User: A phenylalanine on one strand of the target lies amid side chains from a minibinder's first helix. The target is interleukin 17-like protein from the carp Cyprinus carpio.

Target sequence: MLLISGLSSADYKCSTCNCTAAEFQSVAINLGIPILNKGISKTSLSPWTYDCAVDIDRIPMFICNAVCDKSCIKLVHAKPAGIKVRINTFRRYPCSNGSYRLSKEDYNLIVGCTCII

Starting binder: MYEIVLSYEEANLFMIKLDIEYDKFKNFPMKIYKRGNKVVVKVKDEEGYKKLQEQYKKVLKEL

Structure prediction before any mutation:
Amino acid sequence: MLLISGLSSADYKCSTCNCTAAEFQSVAINLGIPILNKGISKTSLSPWTYDCAVDIDRIPMFICNAVCDKSCIKLVHAKPAGIKVRINTFRRYPCSNGSYRLSKEDYNLIVGCTCII
Amino acid sequence: MYEIVLSYEEANLFMIKLDIEYDKFKNFPMKIYKRGNKVVVKVKDEEGYKKLQEQYKKVLKEL
């Protein structure tokens, strides 16, 4: 049984230049891009704002990281800390045939903030 | 030059829709960037602008 070949996760669609439009759509639909938590960002005891970036060659093109406020509300000895999750992203690379291939990339997303002691 | 100005919530959903329909929009030159707490989509082609406005209308209905 071959166990080593699965470590780089090369079995995603569109890793080569033979990708159809339907397969590209499938990758984007299945990615599961996080929704902004604007309501919670204001009411958290560790409030945050968002620092967003646009990268037209990446799926998703728009990613927002939480940026913690300097201090926790009413918890004098607690400190803000970012809540990190690892998500998959993909980078588009042009092919000579006019299509694109995708390269899978890990991304460490900060989805919000919490108070820690 | 034509512009669509998006809040962050609008931009999040708008970009998801663009990623899903990338083949439809890839041939329209556009620039997408932050301006303050908004996202700006600039496009030079009128046909592309009309299609992007149709997407924006769908985003507004979903929010």
């Amino acid at each position: 049984m071959l166990l080593i070949s699965g470590l780089s996760s090369a079995d995603y669609k569109c890793s080569t230049c033979n990708c159809t439009a339907a397969e590209f759509q499938s990758v984007a639909i299945n990615l599961g891009i996080p929704i902004l938590n604007k309501g919670i960002s204001k009411t958290s005891l560790s409030p945050w704002t968002y620092d967003c970036a646009v990268d037209i060659d990446r799926i998703p093109m728009f990613i927002c990281n939480a940026v913690c406020d300097k201090s926790c509300i009413k918890l004098v000895h607690a400190k803000p800390a970012g809540i990190k999750v690892r998500i998959n992203t993909f980078r588009r690379y042009p092919c000579s045939n006019g299509s694109y291939r995708l390269s899978k990339e890990d991304y460490n997303l900060i989805v919000g903030c919490t108070c820690i002691i | 030059m034509y512009e669509i100005v998006l809040s962050y919530e609008e931009a999040n959903l708008f970009m998801i829709k663009l990623d899903i329909e990338y083949d439809k929009f890839k041939n329209f030159p556009m620039k997408i960037y932050k301006r303050g707490n908004k996202v700006v989509v600039k496009v030079k082609d009128e046909e592309g602008y009309k299609k992007l406005q149709e997407q924006y209308k769908k985003v507004l209905k979903e929010l």

How do the two fit together?

Expert: That phenylalanine is the target's F62. The binder's first helix runs past it toward a target helix bearing A21, Q25 and A28, while the binder's second strand meets target residues D51, C52 and V54. All structures and changes in binding here are computed, not measured.

User: What happens with D23E and R35K together?

Expert: This candidate scores above the start and becomes the best design so far. On the first helix, E23 touches target A21 just as D23 does, while position 35, on the second strand, has no lasting target contact with either residue. Both substitutions keep their charge, and the contacts neither explain the gain nor say which is responsible.

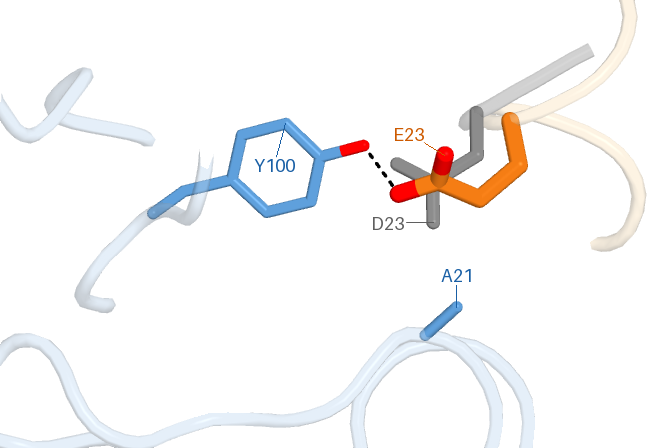
D23E near target A21 and Y100, with the old side chain gray, the new one orange and target residues blue, as in all the close-ups. Here and below, any dashes link polar atoms that lie close in one sampled model; only those that persist from model to model count as bonds in the text.

User: What about Y33I, on the second strand?

Expert: It scores about level, so Y33 stays. The tyrosine only grazes target V54, and isoleucine makes no regular contact, suggesting that little depends on that touch.

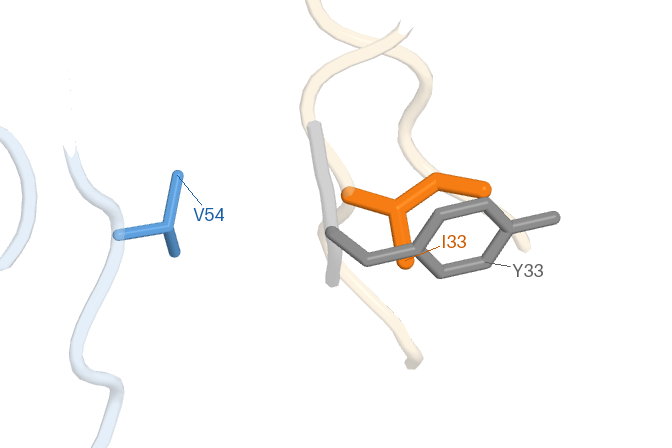
Y33I beside target V54.

User: And A11V, on the first helix?

Expert: It is expected to hurt greatly. A11 rests against target F62, and with valine the binder has no reliable predicted placement. The gap probably fits a methyl group but not a branched side chain, and valine also suits helices less well.

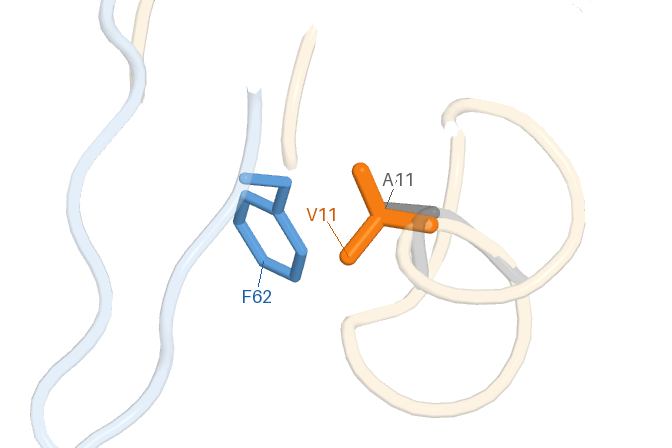
A11V laid onto the earlier design's pose, with target F62.

User: How does M15F fare, one turn along?

Expert: It is superior by the score and is carried forward. In the best design so far, M15 touches target F62, whereas F15 lies against both M61 and F62. A broad, rigid ring plausibly covers this nonpolar patch better than a flexible methionine.

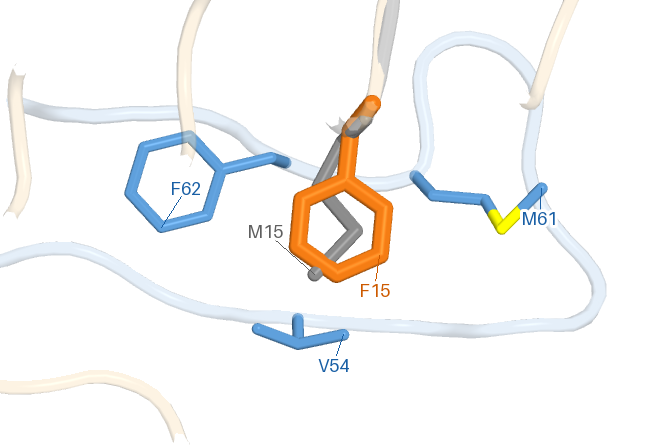
M15F with target V54, M61 and F62.

User: What does F15Q do?

Expert: It scores far below the phenylalanine version. The ring's packing on target M61 and F62 gives way to an uncertain binding arrangement. Glutamine's polar amide is probably a poor partner for those greasy side chains.

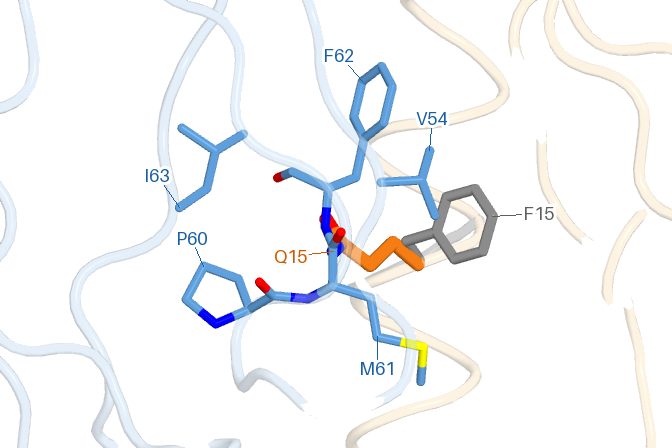
F15Q laid onto the earlier design's pose, with target V54, P60, M61, F62 and I63.

User: What about D19I with I20V?

Expert: The pair is far inferior by the score, and no dependable pose emerges. On the first helix, D19 nestles against target I59, P60 and M61 and hydrogen-bonds to the M61 backbone, which an isoleucine side chain cannot do. I20 covers target Q25, A28 and I29, where valine would have less reach. Either substitution could contribute.

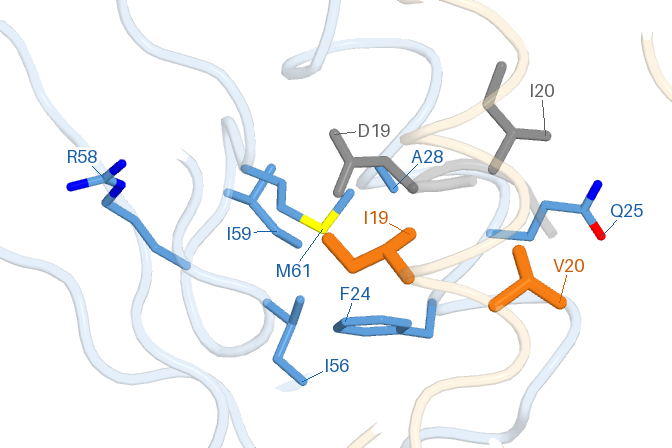
D19I and I20V with target F24, Q25, A28, I56, R58, I59 and M61.

User: And E9Y with F15I?

Expert: Together they are expected to hurt badly, leaving the binder's position in doubt. Tyrosine removes the negative charge of E9, on the first helix beside target K38, and isoleucine removes the ring against target M61 and F62. Their effects cannot be separated.

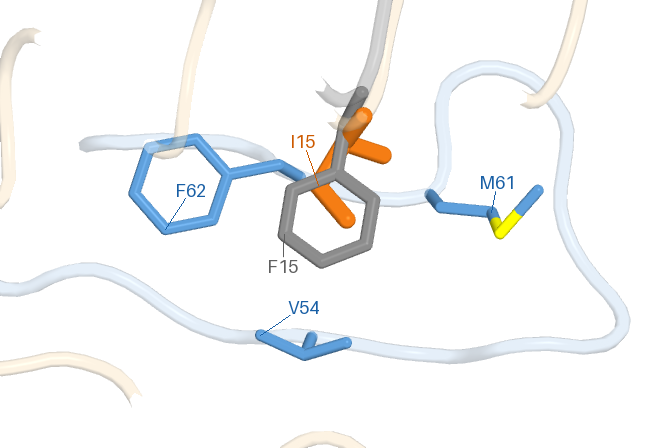
F15I laid onto the earlier design's pose, with target V54, M61 and F62.

User: How does D19R compare?

Expert: It scores far below the best design so far, without a trustworthy pose. Arginine is long and positive, so it likely cannot reproduce aspartate's close fit to the target's M61 backbone, and nearby target R92 may repel it.

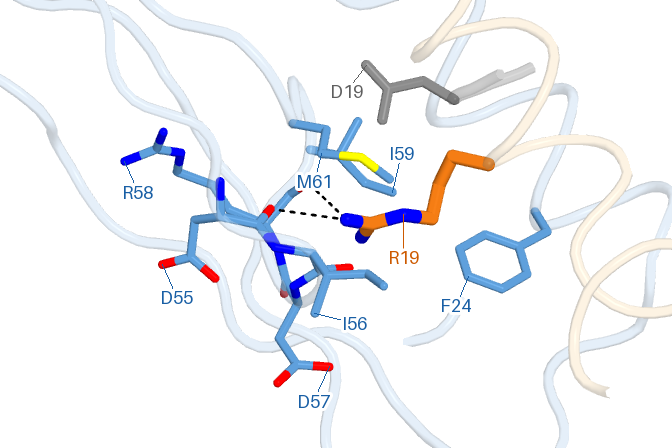
D19R with target F24, D55, I56, D57, R58, I59 and M61.

User: What about E21D, on the first helix?

Expert: The score is essentially unchanged, and E21 is kept. Either acid hydrogen-bonds to target Q25, so length seems unimportant here. Binder N12 also gains a hydrogen bond to the target's L36 backbone, with no evident net benefit.

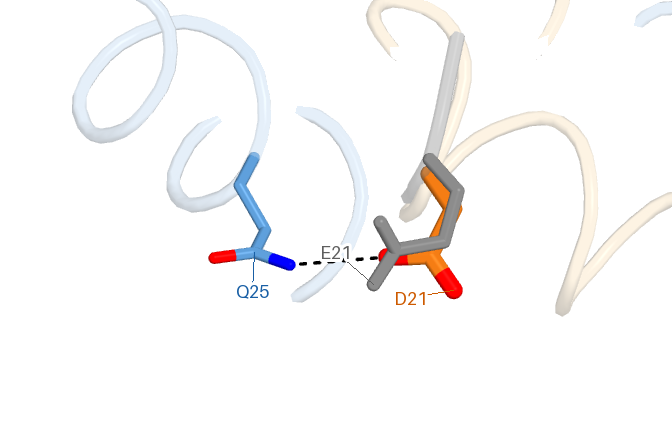
E21D beside target Q25.

User: And K34H, on the second strand?

Expert: It is inferior by the score, by a wide margin. Histidine keeps lysine's packing on target C52 and the hydrogen bond to that residue's backbone, but loses the salt bridge with target D51. Since histidine is shorter and mostly uncharged, the missing charge pair is the likely cause.

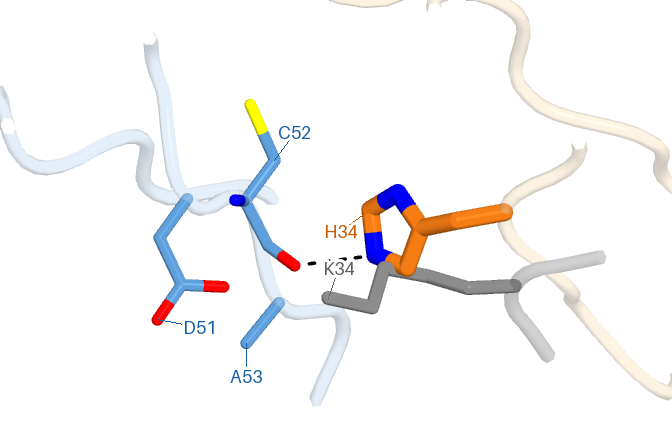
K34H with target D51, C52 and A53.

User: What comes of Y8W with A11K?

Expert: This candidate scores far lower and has no convincing placement. Y8, on the first helix, lies against target C52 and F62, with A11 also on F62. Both replacements add bulk there. Crowding at 11 would agree with the valine result, but tryptophan's own effect is unknown.

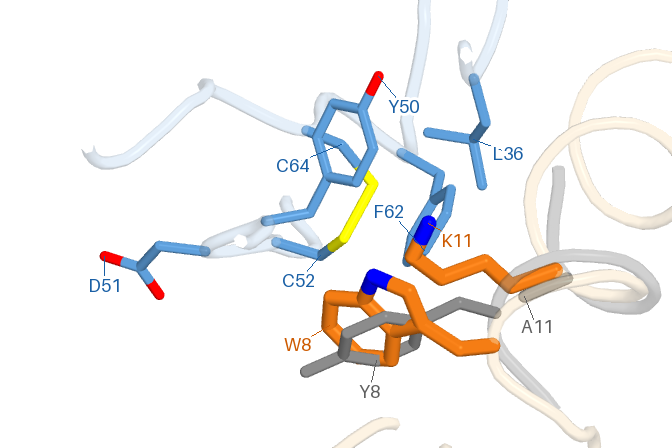
Y8W and A11K laid onto the earlier design's pose, with target L36, Y50, D51, C52, F62 and C64.

User: What does E9K do?

Expert: It is expected to hurt. E9 lies against target K38, whereas K9 only brushes target L36, and binder K34 loses its packing on target C52. The new positive charge probably keeps the side chain away from the target's lysine.

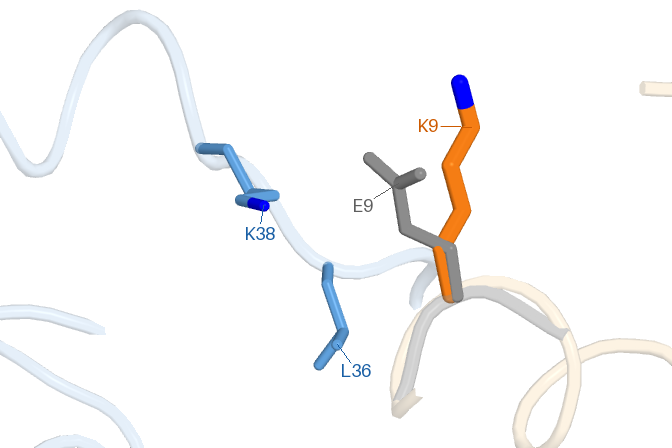
E9K with target L36 and K38.

User: How about F15L with K26T?

Expert: The pair scores below the best design so far. Leucine still touches target M61 and F62. Further along the helix, T26 skims target Y100, where K26 has no persistent contact, and binder V39 gains contact with target V54. Leucine may fill the patch less fully than a ring, though threonine could also account for the drop.

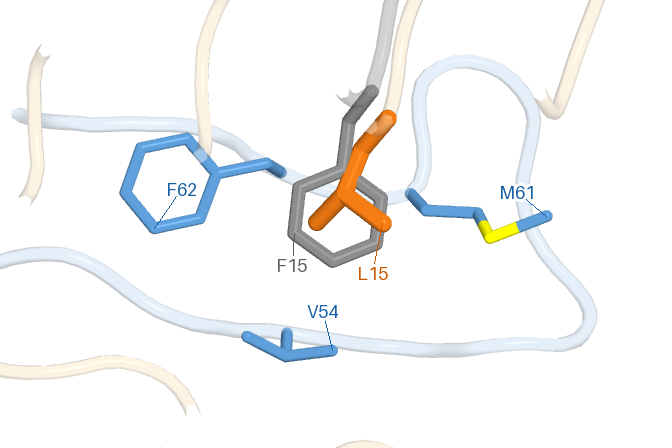
F15L with target V54, M61 and F62.

User: And D19W?

Expert: It is expected to hurt severely, and the complex is no longer predicted with confidence. A bulky indole presumably cannot fit where aspartate tucks against target I59, P60 and M61, nor accept the backbone hydrogen bond.

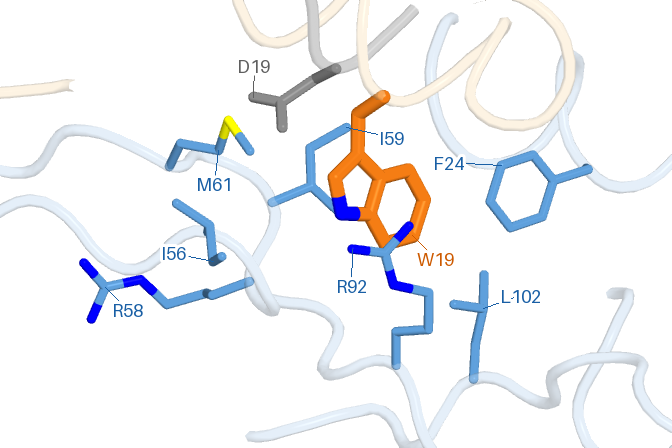
D19W with target F24, I56, R58, I59, M61, R92 and L102.

User: What about K26L?

Expert: By the score it is inferior. Neither residue holds a contact with the target, yet binder Y22 loses its packing on target M61, and binder K34 its packing on target C52. The effect may be indirect, as local contacts do not explain it.

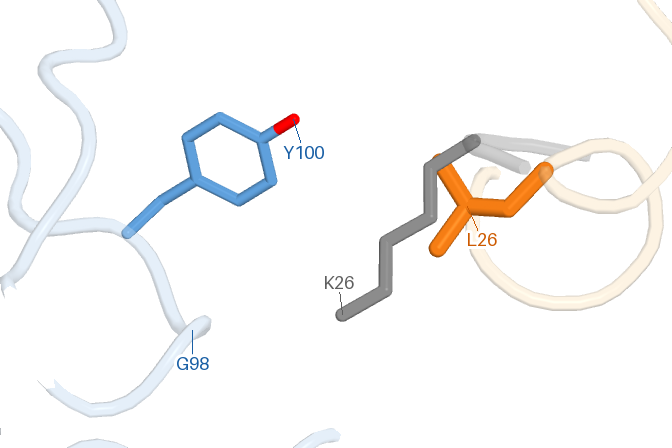
K26L near target G98 and Y100.

User: How do E9T and A11E fare together?

Expert: They score far below the best design so far. T9 loses touch with target K38, while E11 forms a salt bridge with it and still meets target F62. However, binder Y8 shifts from target C52 and F62 to K38, and binder N12 also leaves F62. The new salt bridge apparently cannot repay the disturbed packing, though neither substitution can be blamed alone.

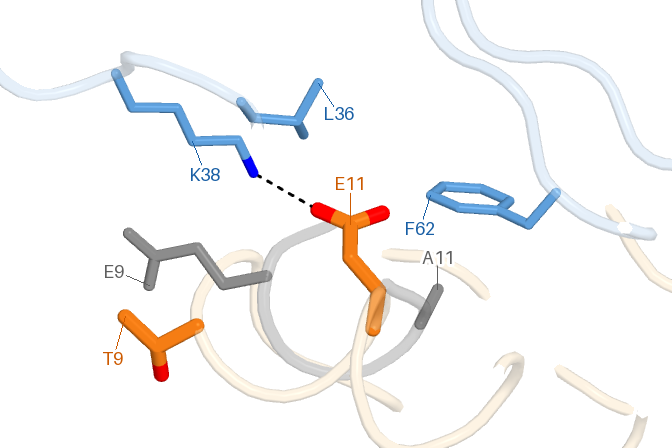
A11E and E9T with target L36, K38 and F62.

User: And N12F, on the first helix?

Expert: This substitution is expected to hurt. N12 hydrogen-bonds to the target's P34 backbone and touches L36 and F62. Phenylalanine lies against target P34, I35 and F62 but cannot make that bond, which seems worth more than the added nonpolar surface.

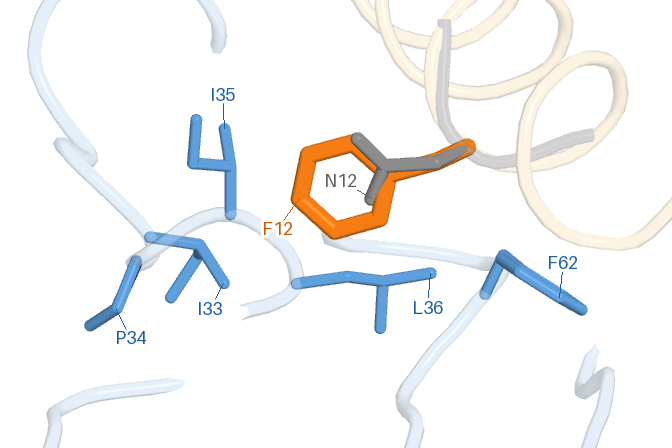
N12F with target I33, P34, I35, L36 and F62.

User: What happens with D19E and I20V?

Expert: The candidate is inferior by the score. E19 touches target A28, I59 and M61 and forms a salt bridge with R92, but lacks aspartate's hydrogen bond to the M61 backbone. V20 keeps a backbone hydrogen bond to target Q25 while losing isoleucine's packing on Q25, A28 and I29.

Elsewhere, binder F15 gains target V54, and binder K34 loses its hydrogen bond to target C52. The drop is smaller than for D19I with the same I20V, suggesting that an acid suits position 19 better than a hydrophobic residue.

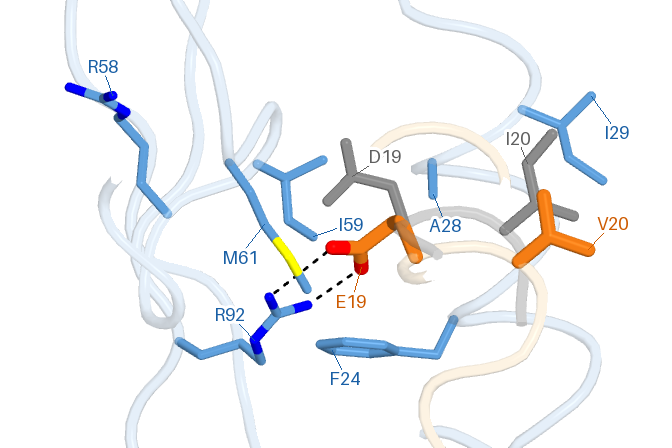
D19E and I20V with target F24, A28, I29, R58, I59, M61 and R92.

User: What about I16H, on the first helix?

Expert: It scores above the best design so far and takes its place. I16 touches target I33, while histidine reaches both G32 and I33, and binder F15 gains contact with target V54. The flat ring may lie well against this loop, where glycine leaves the backbone exposed.

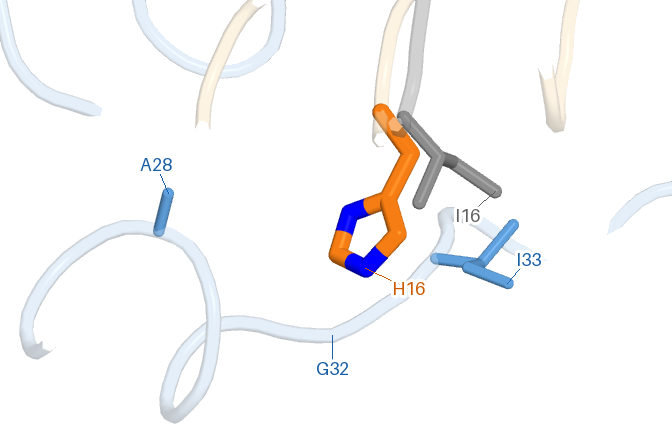
I16H with target A28, G32 and I33.

User: Which design comes out best overall?

Expert: The one combining M15F, I16H, D23E and R35K. It scores far above the start, and its interface is predicted with confidence.

Final sequence: MYEIVLSYEEANLFFHKLDIEYEKFKNFPMKIYKKGNKVVVKVKDEEGYKKLQEQYKKVLKEL

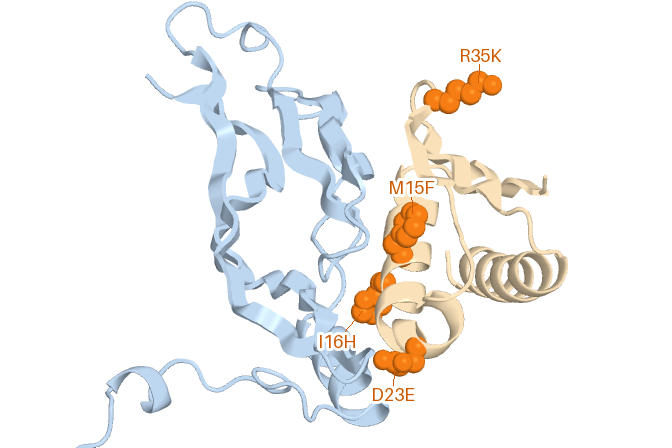
The final complex, with the target pale blue, the binder pale orange and the side chains that differ from the start as orange spheres.

User: So what does this target want from a binder?

Expert: The predictions favor close packing around the target's F62, with phenylalanine at binder position 15 spanning target V54, M61 and F62, and a small alanine at 11. Histidine is preferred to isoleucine at 16. Binder Y8, I20, Y22, I32 and V39 supply further packing, though none is tested alone.

The favored polar groups have specific partners. Binder N12 and D19 hydrogen-bond to the target backbone at P34 and M61, and in the final model binder E9, D19 and K34 form salt bridges with target K38, R92 and D51, respectively.

The predictions argue against enlarging position 11, putting a polar amide at 15, placing a large ring at 12 or 19, reversing the charge at 9 or 19, and giving up the lysine at 34. Positions 21 and 33 tolerate the substitutions tried, but leucine at 26 is disfavored despite having no lasting target contact.